A nanobody against the cyanobacterial Ycf54-like protein

The target was the Ycf54-like protein from Cyanobacteriota: MESWALTTPPIDIVNQYLFFIKRKTNYMATYYYALASQKFLLEEEPFEEVLKERRRDYGEKNKEIDFWQVIQPAFLNAPELAEAKAKAPEKNVAIVSTNKSFIVWVKLRLEYVLTGEFEAPSDAIPDPLASLD

The starting binder was a nanobody (VHH): QVQLQESGGGLVQAGGSLRLSCAASGSSISSYIMGWYRQAPGKLRELVAAIRSDGYTAYADSVKGRFTISRDNAKNTVYLQMNSLKAEDTAVYYCNAMPPRGKPGPEYWGQGTQVTVSS

Here is the predicted structure of the unmutated complex.
Amino acid sequence: MESWALTTPPIDIVNQYLFFIKRKTNYMATYYYALASQKFLLEEEPFEEVLKERRRDYGEKNKEIDFWQVIQPAFLNAPELAEAKAKAPEKNVAIVSTNKSFIVWVKLRLEYVLTGEFEAPSDAIPDPLASLD
Amino acid sequence: QVQLQESGGGLVQAGGSLRLSCAASGSSISSYIMGWYRQAPGKLRELVAAIRSDGYTAYADSVKGRFTISRDNAKNTVYLQMNSLKAEDTAVYYCNAMPPRGKPGPEYWGQGTQVTVSS
């Protein structure tokens, strides 16, 4: 009943929390992804042309780019993504976006991709767009 | 090139129904993945429902069981039947056409139709 009131963090921990809160509010976001084999996405599906056209359209409308293609994404090594990594092909690529509807759109078009989400930056994922390639 | 025009929006009481239509011209939509998106003030545009050329459908969780997307390729038209409307469904609704797997090309968007649900 009363344990919630007992935790006053040490000053060092408070400074850590303030630093993380400021960093979070400036740069942290939820990232959504669609994950596929490199063979499927880069060789068999002309998806690069789809992304190129979407970048062109964003430029015409003065919209900030919110989607990326990441070959061998480092975020799959994060512990919270262990299930996705286990299902992923060895040579993989992700389409990553802060726009959830776009990733749902990608799955509708591509059908056989794995989708998910993560928050970044974090200790486990300091760069949401880092490539191991 | 595909041009899309939405219609059927308007003011409706909570619990009511509306049917949105999206008429396409310029090219057939029969091979396209057709979708409905919505955007409320201060929010991002979100996918509401989509239908592929093979008849597969997908819905946002917030509308599943209440909304039904359908297409009539002979009329080059896609529909969104919206039942059990809630205040949260108030938004501008946009029709979208997306190229299918294996085909490059742009997406197409309509101008939008306002749906307002009063309590």

The site was mostly helical. It combined a hydrophobic stretch of the target, V104, W105 and L108, with the adjoining R109 and several acidic residues, including E45, E49, E53 and E111. Numbering runs sequentially along each chain and follows no antibody scheme.

At the start, the binder's framework L47 lay against target S101 and V104, CDR1 touched target R109, and CDR2 met target L108 and E111. CDR3 reached target E45, E53, R54 and W105, and its backbone hydrogen-bonded to target R109. All structures and outcomes here came from computational prediction, and none was measured.

The first variant, P106I in CDR3, reduced predicted binding. The proline had rested against target E53, and with isoleucine the binder could not be placed reliably. Proline restricts the backbone, so it may have helped shape the loop. The starting design remained the running best.

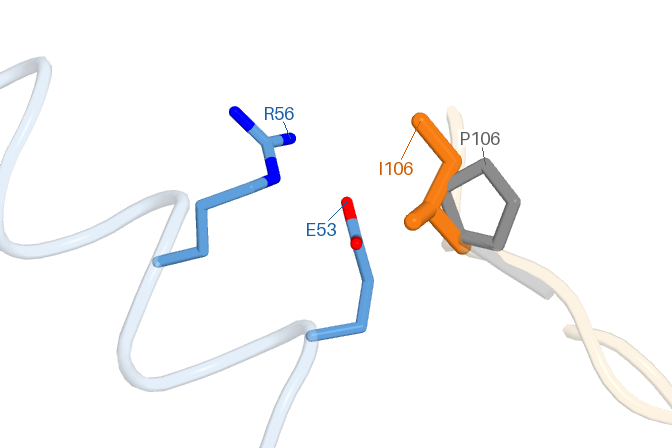
P106I overlaid on the earlier pose near target E53 and R56, with the old side chain gray, the new one orange and target residues blue. Dashes in these pictures mark polar contacts in a single prediction; the text counts only contacts that most of the models share.

Predicted binding was also reduced by M98R in CDR3. The methionine had lain against target W105 and R109, whereas the arginine variant had no dependable docking. A flexible, nonpolar side chain suits a tryptophan ring, and a positive charge so near target R109 was plausibly unwelcome.

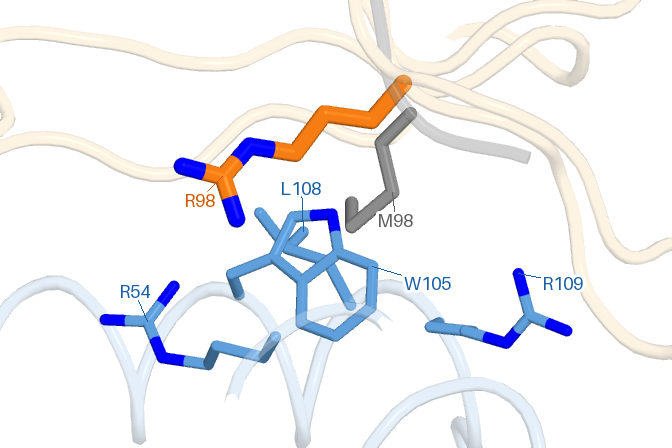
M98R with target R54, W105, L108 and R109.

R52V/R101D, in CDR2 and CDR3, greatly reduced predicted binding. Binder R52 had touched target E111, and binder R101 had touched target E45 and L110. The new complex was too uncertain to read. Each swap removed a positive charge beside a glutamate, and the aspartate may have added repulsion, but their effects could not be separated.

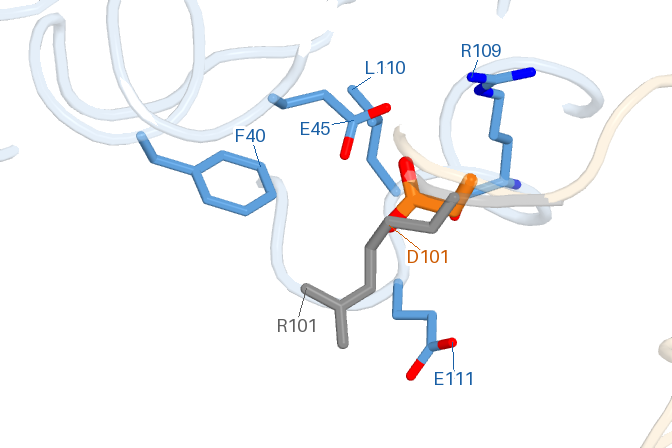
R101D overlaid on the earlier pose, with target F40, E45, R109, L110 and E111.

With R52Y/P100D, predicted binding was sharply reduced. The running best had binder R52 against target E111 and a hydrogen bond from the backbone of binder P100, in CDR3, to target R109. The variant gave no trustworthy arrangement. Either the lost arginine or the change to the loop could have been responsible.

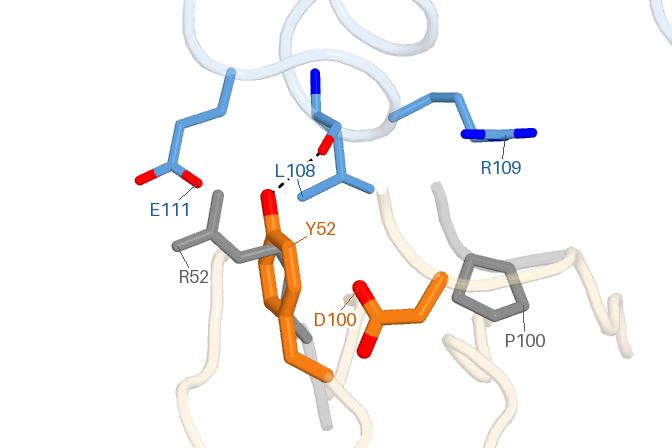
R52Y/P100D with target L108, R109 and E111.

The CDR3 swap P104Y greatly improved predicted binding. The proline had only grazed target E49 and R109, while the tyrosine settled against target P46, E49 and V50. Its broad ring probably covered nonpolar surface that proline could not reach, with a hydroxyl compatible with the polar surroundings.

Elsewhere, binder I33 gained contact with target W105, and binder A58 with target L108. Binder R101 traded target L110 for R109, and binder E107 stopped packing against target W105. This variant became the running best.

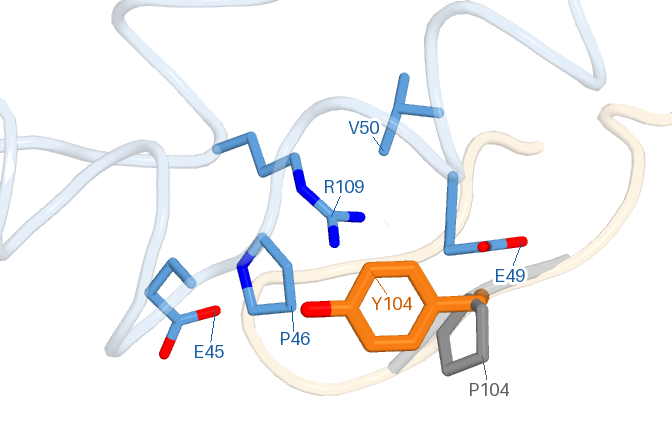
P104Y with target E45, P46, E49, V50 and R109.

A58H/P100E improved predicted binding further. In CDR2, the alanine had reached only target L108, whereas the larger histidine spanned target V104 and L108. The glutamate kept the backbone hydrogen bond to target R109, showing that this bond did not require proline. Wider coverage of the hydrophobic stretch was a possible explanation, though neither swap was tested alone. Both were carried forward.

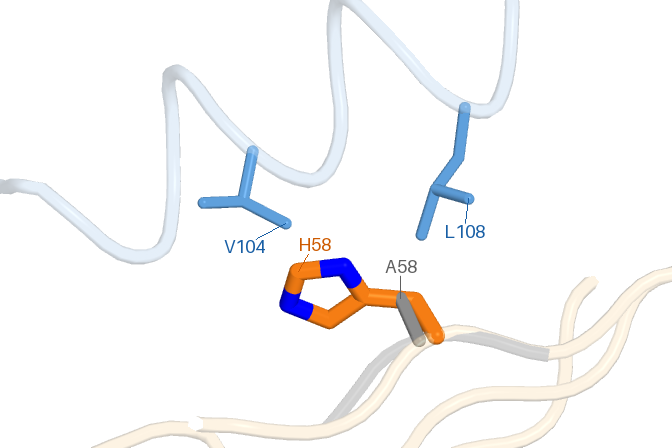
A58H with target V104 and L108.

R52L strongly reduced predicted binding. In the running best, this CDR2 arginine lay against target E111, formed a salt bridge with it and hydrogen-bonded to the backbone of target L108. With leucine, the binder's position became uncertain. A leucine side chain can make neither polar interaction, so this single swap suggested that the arginine's charge and reach mattered.

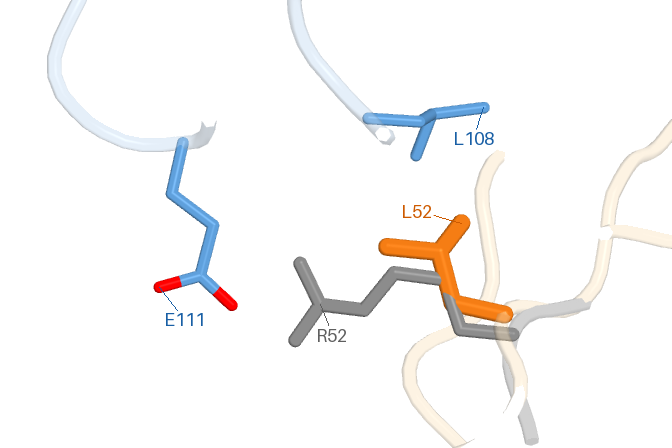
R52L overlaid on the earlier pose, with target L108 and E111.

Predicted binding was greatly reduced by I33E/P99G. Binder I33, in CDR1, had nestled against target W105, L108 and R109, and the backbone of binder P99 had bonded to target R109. No reliable complex emerged. Glutamate may have put a charge on a largely nonpolar surface, and glycine may have loosened CDR3.

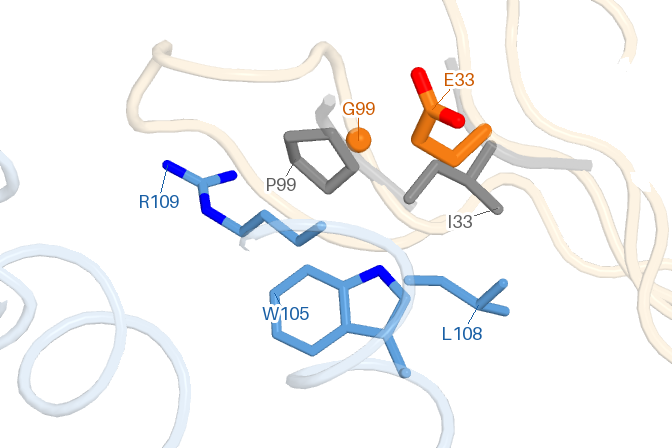
I33E/P99G overlaid on the earlier pose, with target W105, L108 and R109.

P99W/P106S likewise brought a large reduction in predicted binding. These CDR3 prolines had supplied, respectively, a backbone hydrogen bond to target R109 and contact with target E53. Their replacements left the docking unresolved. Lost loop rigidity and the bulk of tryptophan were both possible causes.

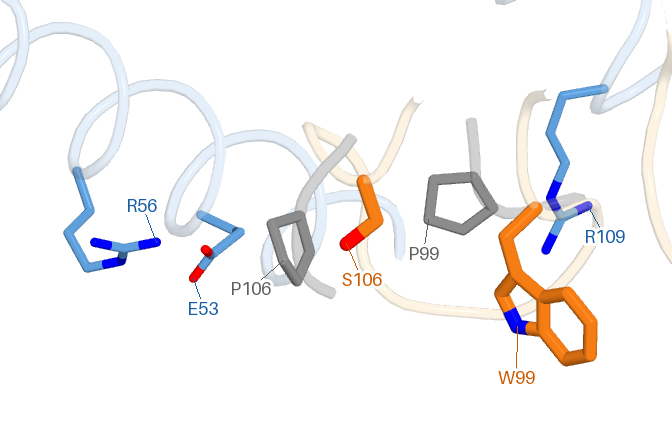
P99W/P106S with target E53, R56 and R109.

For D54N/G102Y, predicted binding was much reduced. Binder D54, in CDR2, had sat near the similarly charged target E111, and binder G102, in CDR3, had just brushed target E45 and R109. The variant could not be positioned with confidence. Neutralizing the aspartate might have eased repulsion, but tyrosine may have fitted poorly in place of glycine. The pair did not reveal which swap was costly.

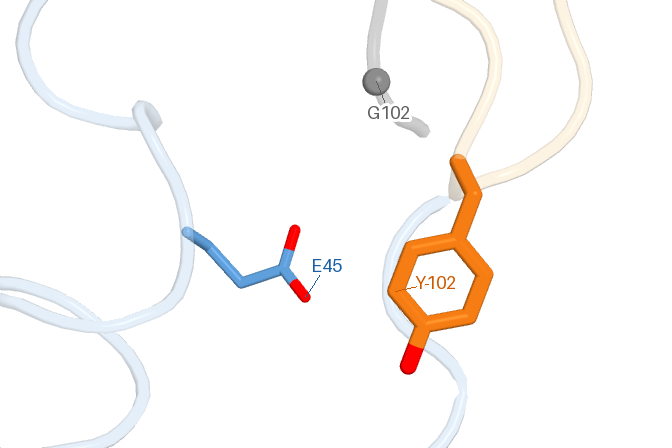
G102Y with target E45.

D54Y on its own greatly reduced predicted binding. Locally the change looked attractive, since a hydrogen bond to target E111 replaced the pairing of two negative charges. Binder A50, M98 and R101 also gained contacts with target L108, R109 and Y112, respectively.

However, binder I33 lost contact with target R109, binder Y56 left target L108, and binder P99 lost its backbone bond to target R109. Those losses may have outweighed the gains, which is why a swap has to be judged across the whole interface.

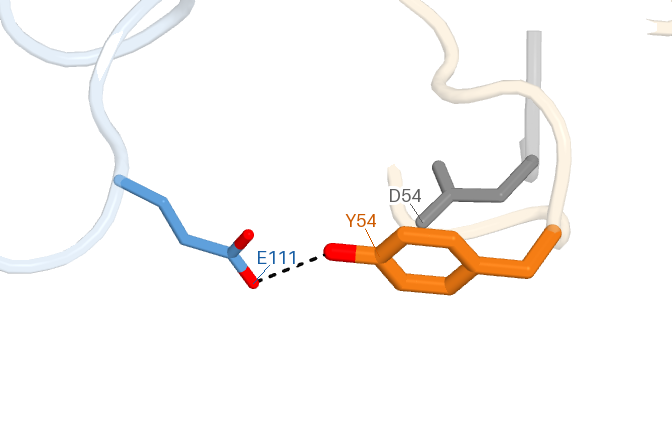
D54Y with target E111.

R52I/Y104R reduced predicted binding by a wide margin. It removed the arginine that had bonded to target L108 and E111, along with the tyrosine then lying against target E49 and V50. Although the new arginine might have paired with a nearby target glutamate, no credible binding geometry appeared. Either loss could have contributed.

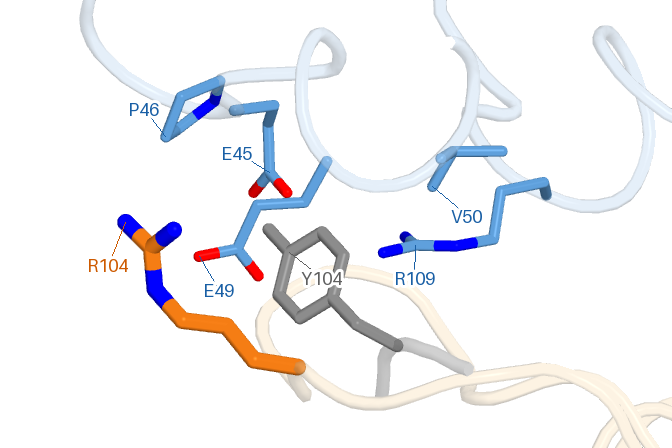
Y104R with target E45, P46, E49, V50 and R109.

Predicted binding was steeply reduced with R52Y/G105Y. Binder Y52 kept the hydrogen bond to the backbone of target L108 and leaned on that residue, but the salt bridge to target E111 was gone. In CDR3, binder G105 had skimmed target E53, and its replacement found no lasting partner.

The whole binder also shifted. Its L47 and A50 gained contact with target L108, and its G102 backbone bonded to target R109. Meanwhile, binder L47 lost its backbone bond to target S101, and binder Y56 and H58 parted from target L108 and V104, respectively. The missing salt bridge offered an explanation consistent with R52L, though the second swap could also have mattered.

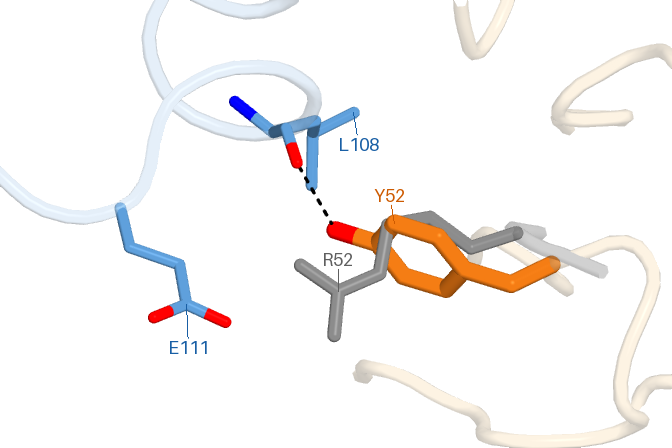
R52Y with target L108 and E111.

I29V/K103N improved predicted binding and became the running best. Binder position 29, in CDR1, had no persistent target contact before or after, and position 103, in CDR3, kept its backbone hydrogen bond to target R109. Elsewhere, binder R52 gained packing against target L108 and the binder P99 backbone gained a bond to target W105, while binder R101 lost contact with target R109. The swapped residues' own contacts did not explain the improvement, which may have been indirect.

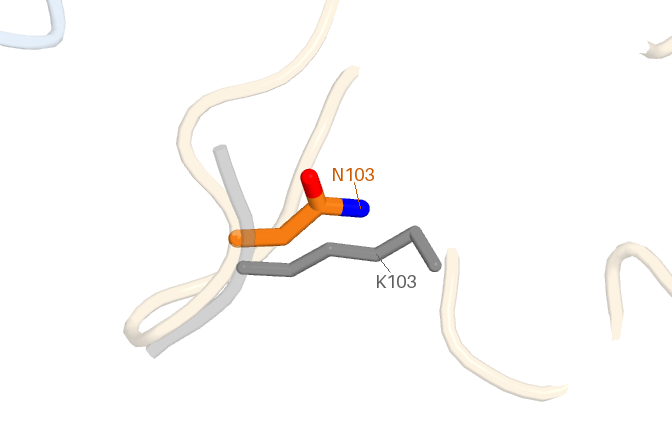
K103N, with no target residue near enough to be drawn.

G102P in CDR3 greatly reduced predicted binding. The glycine had made only glancing contact with target E45 and R109, yet proline left the binder without a reliable placement. As with the earlier variant carrying tyrosine here, the loop may have needed glycine's small size or backbone freedom.

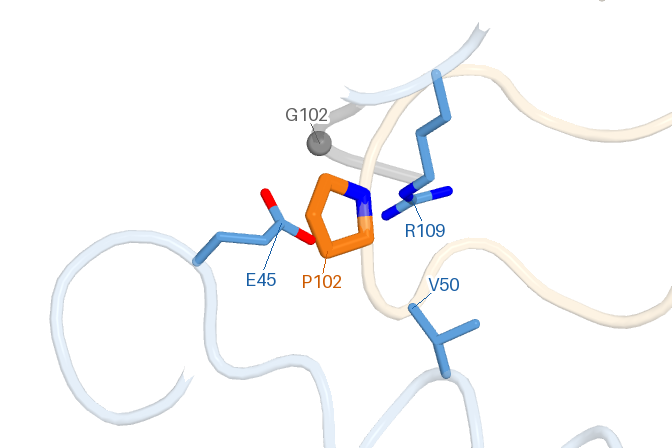
G102P overlaid on the earlier pose, with target E45, V50 and R109.

With Y104L, predicted binding was reduced. The tyrosine had covered target P46, E49 and V50, whereas leucine reached only E49. Hydrophobic character alone was apparently not enough, and the length and flat face of the ring probably fitted this patch better.

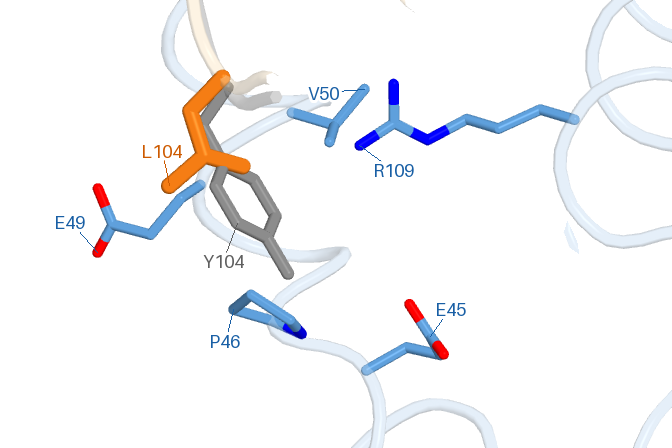
Y104L with target E45, P46, E49, V50 and R109.

The best design overall carried I29V/A58H/P100E/K103N/P104Y, with a confidently modelled interface and predicted binding greatly improved over the start: QVQLQESGGGLVQAGGSLRLSCAASGSSVSSYIMGWYRQAPGKLRELVAAIRSDGYTHYADSVKGRFTISRDNAKNTVYLQMNSLKAEDTAVYYCNAMPERGNYGPEYWGQGTQVTVSS

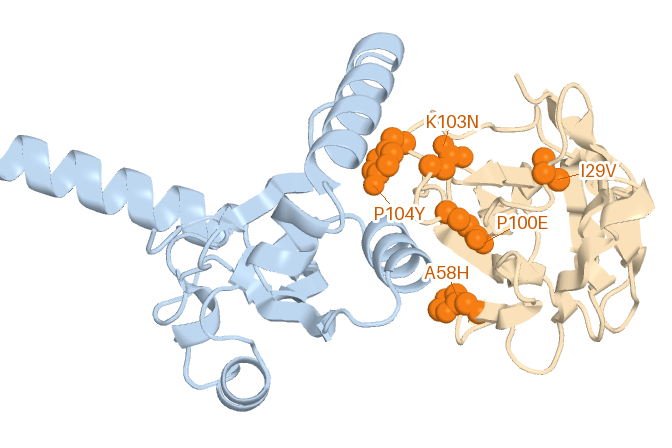
The final complex, with the target pale blue, the binder pale orange and side chains that differ from the start as orange spheres.

Taken together, the predictions favored a binder that covered two patches of this target. Tyrosine at binder position 104 lay over target P46, E49 and V50, and was the only improvement traced to a single swap. The hydrophobic stretch of target V104, W105 and L108 was met by nonpolar or ring-bearing side chains at binder I33, L47, Y56, H58 and M98. Arginines at binder positions 52 and 101 formed salt bridges with target E111 and E45, with the firmer evidence for position 52. Target R109 was held by the backbone of binder positions 99, 100 and 103, and the latter two accepted glutamate and asparagine.

The predictions also favored keeping binder G102 and P106, and less certainly P99, probably for the shape they gave CDR3. They argued against replacing binder R52, putting charge at binder position 98 and perhaps 33, exchanging the ring of binder Y104 for leucine, or placing tyrosine at binder position 54, even though it offered a new hydrogen bond.